# Editing a minibinder against universal stress protein

The target was universal stress protein from Neisseria.

Target sequence: MNEYKNILVGIDGSPQAEAALNKATAIAQRNGARLTIVHIVEEIKSYRAAAFDDGTQIKFQDQAQELVNGCAKRCVESGCTDVICIVEKGNPKALLAVDIPAREKVDLIVTGATGLNAFERLMIGSCASYIIEHAKADVLVVRN

Starting binder sequence: MSEEGKEIIKSFRELIEEYGTEAETSSIILRKVFKKFKIKDEDDKKLLSQVYSLVLNEVIKENQ

Backbone model:
Amino acid sequence: MNEYKNILVGIDGSPQAEAALNKATAIAQRNGARLTIVHIVEEIKSYRAAAFDDGTQIKFQDQAQELVNGCAKRCVESGCTDVICIVEKGNPKALLAVDIPAREKVDLIVTGATGLNAFERLMIGSCASYIIEHAKADVLVVRN
Amino acid sequence: MSEEGKEIIKSFRELIEEYGTEAETSSIILRKVFKKFKIKDEDDKKLLSQVYSLVLNEVIKENQ
């Protein structure tokens, strides 16, 4: 009996997220689980957001889709047979910890300890901390 | 897109062409743009980091 059936991995292009992807891939292979690869396009309330138009937002979405597709391709090439990609706009904390896991029936969330903003000290980033605190699924935080 | 938005994107492109597309140059390029456009707000910095990544990927694709 395998332990996990649907594994979510959150990615953002950082080295920590790439390490998380590699670990999630290996776990998915060993369990015969679905690997659900998720990237959240964060909505940033910024004074300068008005300087950039809807064309820029479309490009952010396209870039996010290319990121998850590239990740999925690498996972399939290493042997995963059931890979799902999700690109979603919104609050990364709530979407990764609660909304997507509930909707997709995720039983393991794999995340990097930190994200693209590697200026946080050697501690768990705010997104990973939120997932640990609020997720109902098991959580694996990958440090490297 | 506003004139400031256009100037920010142009500055990212020029700096990427000057310093290259490697990850190690990103902090240099971002700091120069933050200084040039007087970006101090952390949410503005976060947004411009996303814009930088977008422009960087566009430059990489153009060179393939």
């Amino acid at each position: 009996m395998n332990e996990y059936k649907n594994i979510l991995v959150g990615i953002d292009g950082s080295p920590q997220a790439e390490a998380a992807l590699n670990k999630a891939t290996a776990i998915a292979q060993r369990n015969g689980a679905r690997l659900t690869i998720v990237h959240i396009v964060e909505e940033i309330k910024s004074y300068r957001a008005a300087a950039f138009d809807d064309g820029t937002q479309i490009k952010f979405q396209d870039q996010a889709q290319e990121l998850v597709n590239g990740c999925a391709k690498r996972c399939v090439e290493s042997g995963c047979t059931d890979v799902i990609c999700i690109v979603e706009k919104g609050n990364p904390k709530a979407l990764l910890a609660v909304d997507i896991p509930a909707r997709e029936k995720v039983d393991l969330i794999v995340t990097g300890a930190t994200g693209l903003n590697a200026f946080e000290r050697l501690m768990i980033g705010s997104c990973a901390s939120y997932i640990i605190e609020h997720a109902k699924a098991d959580v694996l935080v990958v440090r490297n | 897109m506003s004139e400031e938005g256009k100037e920010i994107i142009k500055s990212f492109r020029e700096l990427i062409e000057e310093y290259g597309t490697e990850a190690e140059t990103s902090s240099i390029i971002l700091r120069k743009v933050f200084k040039k456009f007087k970006i101090k707000d952390e949410d503005d910095k976060k947004l411009l980091s996303q814009v930088y990544s977008l422009v960087l990927n566009e430059v990489i694709k153009e060179n393939q």

All structures and changes in binding described here were predicted, not measured.

## L54V

The first candidate carried L54V, and its predicted outcome was a loss of affinity. In the binder's third helix, L54 had rested against target K59, F60 and Q63, with its backbone hydrogen-bonded to Q63. The valine variant could not be placed reliably on the target, so its contacts were unknown; the shorter side chain may have failed to fill the site. The starting design remained the current lead.

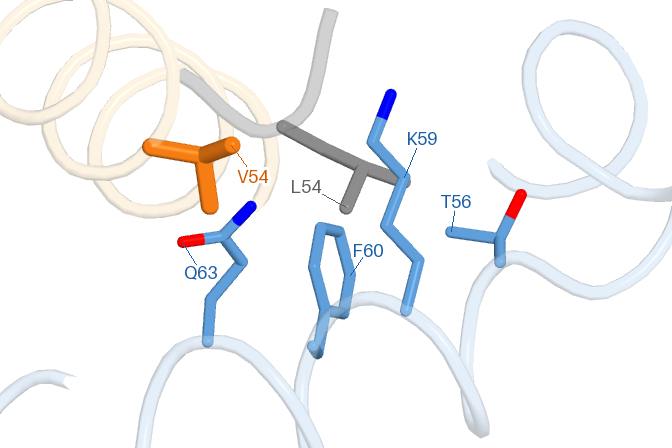
L54V beside target T56, K59, F60 and Q63, with the old side chain in gray, the new one in orange and target residues in blue. Dashes in these pictures mark polar contacts in a single prediction; the text counts only contacts that most of the models share.

## L47Y

Once L47Y was introduced, the design was predicted to bind far more tightly. Leucine at this third-helix position had touched target S46, R48, A49 and F52. Tyrosine gave up R48 but kept the others, reached target I44 and F60, and hydrogen-bonded to target Q57. Binder D43 also gained contact with I44. A larger ring with a polar tip probably suited this mostly hydrophobic patch and its neighboring amide. This candidate became the current lead.

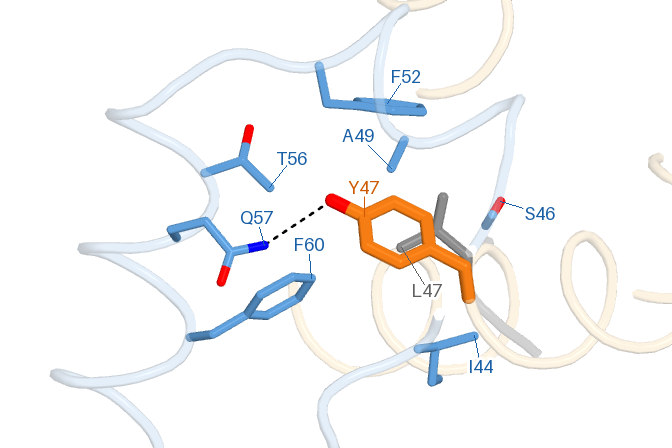
L47Y among target I44, S46, A49, F52, Q57 and F60.

## S53Q

The S53Q variant was expected to bind more tightly than the current lead. Serine and glutamine at this third-helix position both only grazed target Q63, so the contacts did not explain the gain. Glutamine's greater preference for helices may have contributed. The edit was carried forward with L47Y.

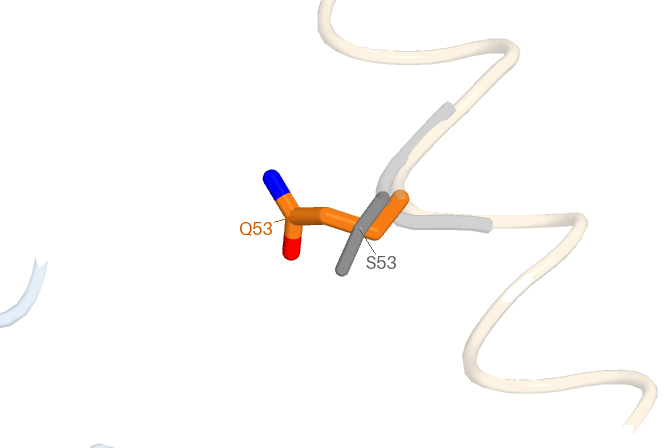
S53Q, with no target residue near enough to be drawn.

## I39E

For I39E, the predicted outcome was a loss of affinity. I39, in a binder loop, had lain against target R48, which glutamate scarcely reached despite its opposite charge. Binder Y47 gained contact with R48, but binder D44 lost its hydrogen bonds to the backbone of target Y47 and R48, and binder L48 left target F52. Isoleucine apparently helped hold this region in place, and it was retained.

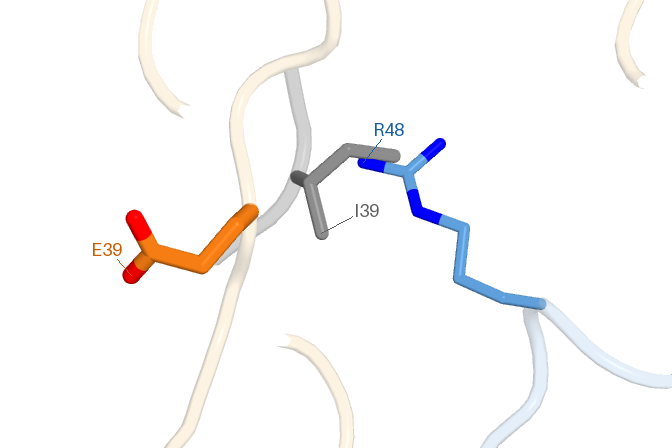
I39E beside target R48.

## V51A

With V51A in place, the design became a far weaker binder in the prediction. V51, in the third helix, had sat against target F52, whereas the alanine variant had no dependable bound arrangement. Trimming the side chain may have left a cavity beside the aromatic ring. The edit was dropped.

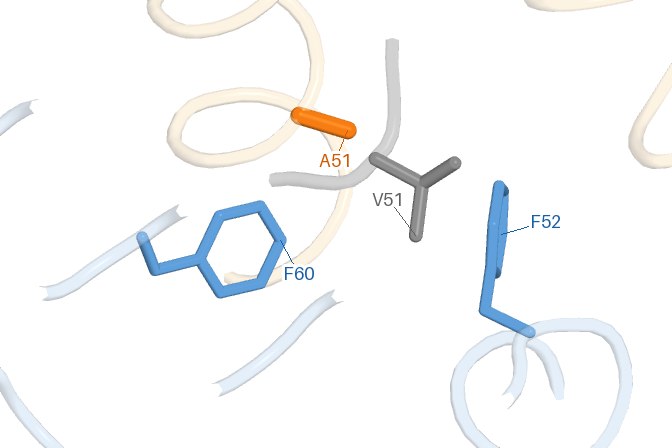
V51A beside target F52 and F60.

## E58K

The E58K candidate was expected to bind far more weakly than the current lead. E58, in the third helix, had formed a salt bridge with target K59, while lysine made no lasting contact with the target. The likely cause was the lost ion pair, perhaps compounded by repulsion between like charges. Glutamate stayed.

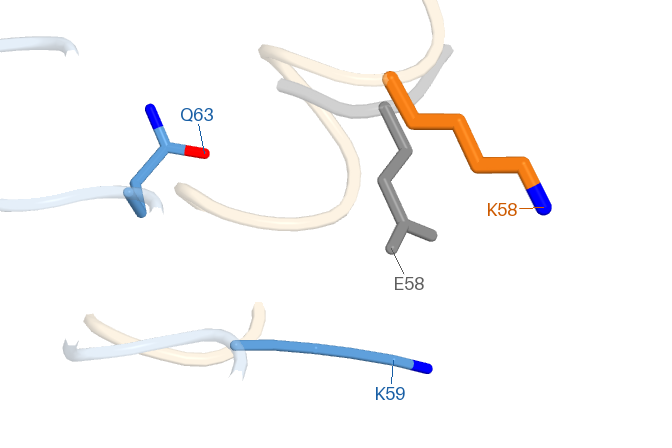
E58K near target K59 and Q63.

## S26K

For S26K, the predicted outcome was a gain of affinity. S26, in the binder's second helix, had made no persistent target contact. The longer lysine brushed L116 and N117 in a target loop, although such light contact was only a tentative explanation. The edit joined L47Y and S53Q in the current lead.

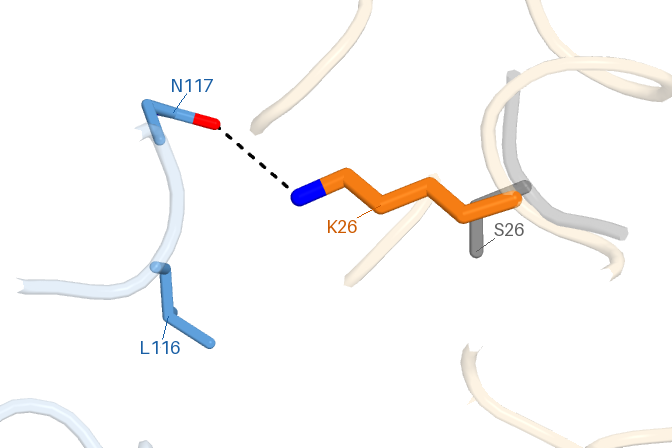
S26K near target L116 and N117.

## Q50M

Once Q50M was introduced, modelled binding was neither clearly tighter nor clearly weaker. Q50, in the third helix, had touched target I44 and F60 and hydrogen-bonded to the backbone of target E42. Methionine kept the nonpolar contacts but lost the bond, while binder D43 gained contact with I44. These changes may have balanced out, and the edit was not kept.

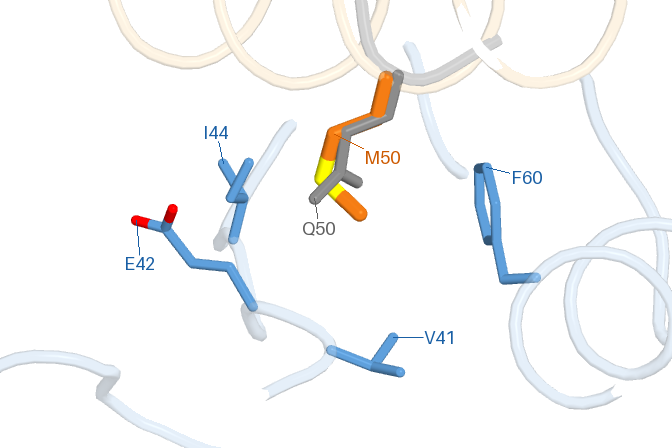
Q50M among target V41, E42, I44 and F60.

## G5A

The G5A variant was expected to bind about as tightly as the current lead. In the first helix, alanine settled against target A51 and F52, which glycine had only skimmed. Target R48 gained packing from binder E4 and a salt bridge from binder D44. However, binder S2 lost packing and a hydrogen bond with A51, and binder I8 left F52. The added methyl group seemed merely to redistribute contacts, and glycine remained.

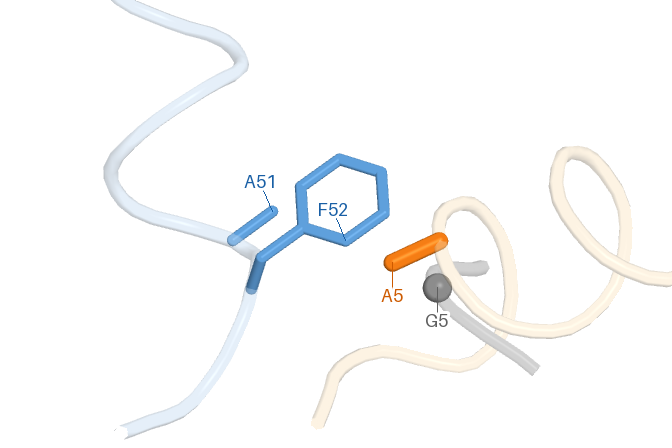
G5A beside target A51 and F52.

## E58Q

For E58Q, the predicted outcome was a large loss of affinity. The salt bridge to target K59 gave way to faint contact with target K59 and Q63. Because glutamine is close to glutamate in size but neutral, the result pointed to charge as the important property. The current lead was unchanged.

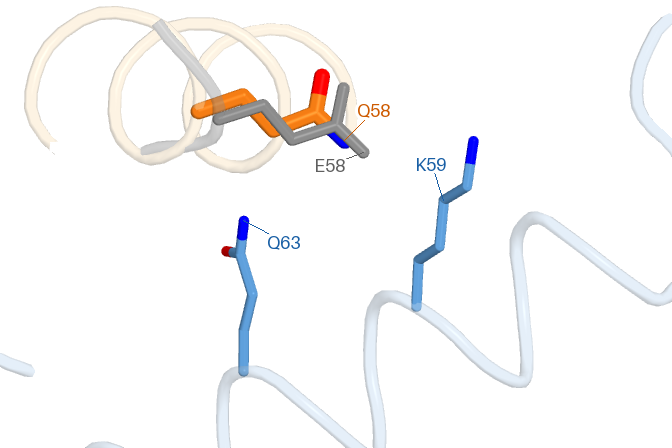
E58Q near target K59 and Q63.

## Q53N

After Q53N, the design was computed to bind more weakly. Both amides only brushed target Q63, so contacts again offered no explanation. Asparagine, like the original serine, favors helices less than glutamine does, which made helix stability a plausible reason for both results at this position. Q53 was kept.

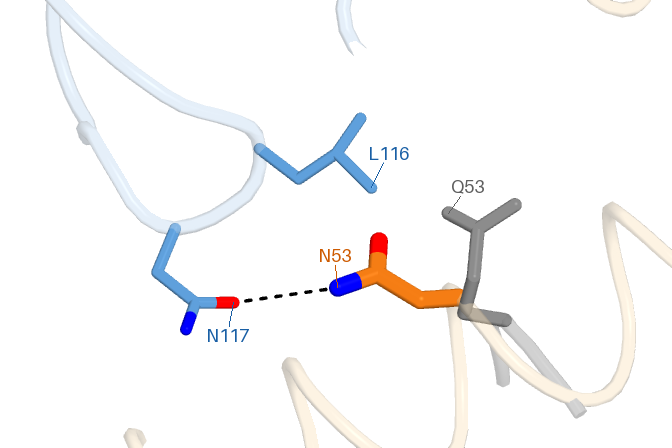
Q53N near target L116 and N117.

## S2Y

The S2Y candidate was expected to hold the target about as tightly as the current lead did. In the binder's N-terminal loop, S2 had touched and hydrogen-bonded to target A51. Tyrosine instead lay against target F52 and D53, contacts that binder M1 lost, while binder G5 formed a backbone hydrogen bond with A51. This looked like an even exchange, and the edit was set aside.

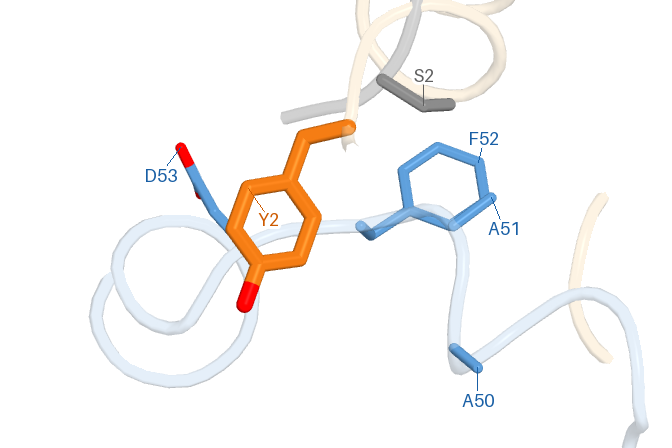
S2Y beside target A50, A51, F52 and D53.

## K46H

For K46H, the predicted outcome was essentially no change in affinity. K46, in the third helix, had formed a salt bridge with target E42 and touched target I44. Histidine contacted both and hydrogen-bonded to E42, while binder Q50 lost its bond to that residue's backbone. A polar ring could apparently substitute for this ion pair, but lysine stayed in the current lead.

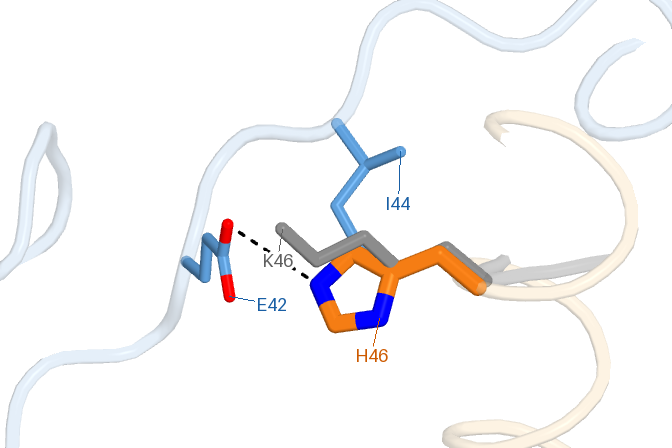
K46H beside target E42 and I44.

## L54Y

Once L54Y was introduced, predicted binding became far weaker. Tyrosine preserved leucine's contacts with target K59, F60 and Q63, including the backbone hydrogen bond. However, binder E58 traded its salt bridge with K59 for a hydrogen bond to Q63, and binder M1 left target D53. The bulky ring may have disrupted the neighboring ion pair. Together with L54V, this suggested a site sized for leucine, which was retained.

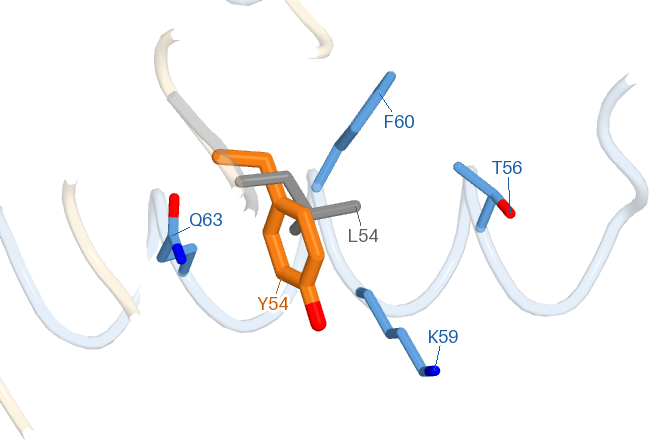
L54Y among target T56, K59, F60 and Q63.

## E58Y

The E58Y variant was expected to bind much more weakly than the current lead. Tyrosine lost the salt bridge to target K59 and only grazed target Q63, and binder M1 lost contact with target D53. Aromatic surface seemed no substitute for negative charge, and the edit was discarded.

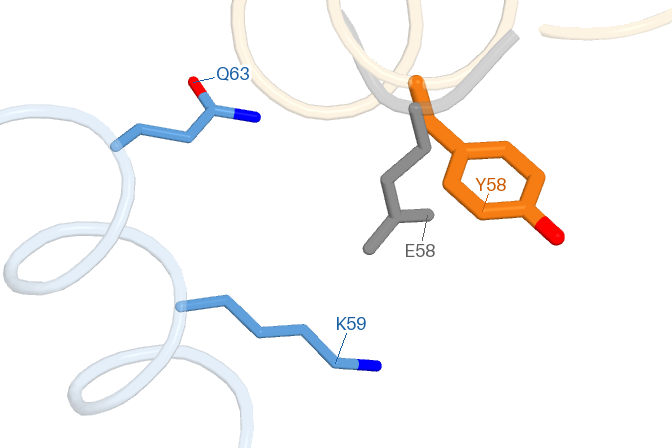
E58Y near target K59 and Q63.

## E58A

For E58A, the predicted outcome was a large loss of affinity. Alanine gave up the bridge to target K59 and found no stable partner. Binder L54 also lost its backbone hydrogen bond to target Q63, although binder D43 gained contact with target I44. Since alanine added neither bulk nor positive charge, the missing salt bridge was the simplest explanation for all the replacements of E58. Glutamate was kept.

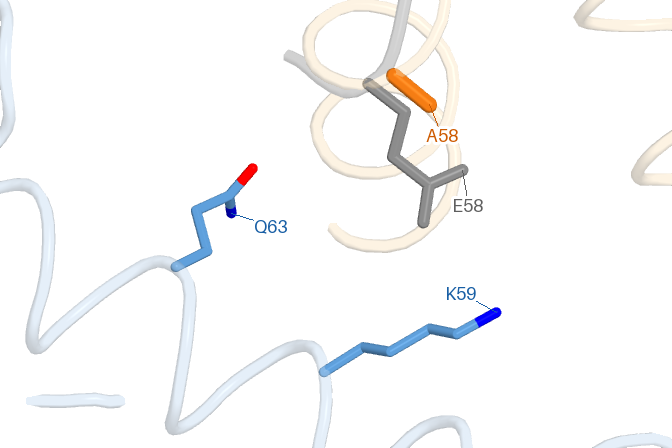
E58A near target K59 and Q63.

## V51I

With V51I, the design was predicted to bind about as tightly as before. Isoleucine kept valine's contact with target F52 and also reached target F60. Set beside V51A, this suggested that valine already supplied enough hydrophobic bulk. The edit was not carried forward.

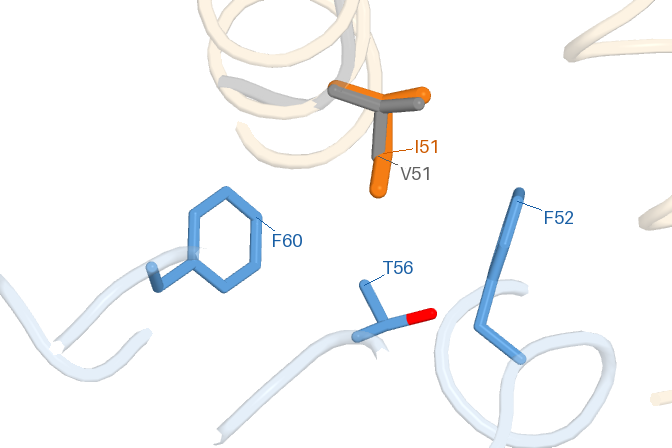
V51I beside target F52, T56 and F60.

## S26K, L47Y and S53Q together

The best design overall carried S26K, L47Y and S53Q. It was predicted to bind far more tightly than the starting design, and its interface was modelled with confidence.

Final binder sequence: MSEEGKEIIKSFRELIEEYGTEAETKSIILRKVFKKFKIKDEDDKKYLSQVYQLVLNEVIKENQ

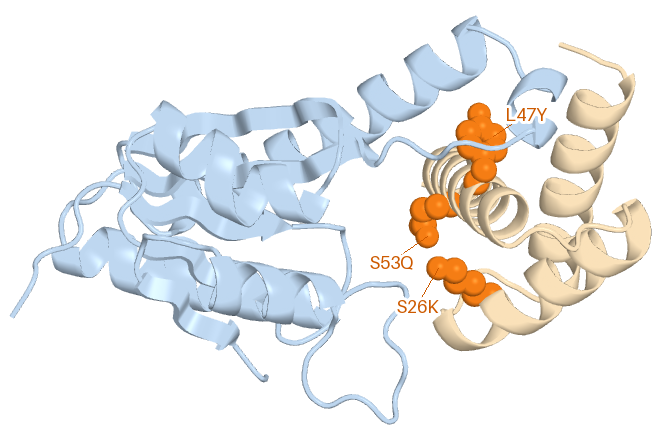
The whole final complex, with the target in pale blue, the binder in pale orange and the side chains changed by S26K, L47Y and S53Q as orange spheres.

The predictions favored a binder whose third helix covered target I44, F52 and F60 with well-fitted side chains. That meant tyrosine at binder position 47, able also to hydrogen-bond to target Q57, valine or isoleucine at 51, and leucine at 54. They strongly favored glutamate at 58, paired with target K59. Around this core they preferred isoleucine at 39 against target R48 and, for less certain reasons, glutamine at 53 and lysine at 26.

Binder positions 2, 5, 46 and 50 tolerated the replacements tried, without clear benefit. The predictions argued against removing the negative charge at 58, shrinking 51 to alanine, placing valine or tyrosine at 54, and introducing glutamate at 39 or asparagine at 53.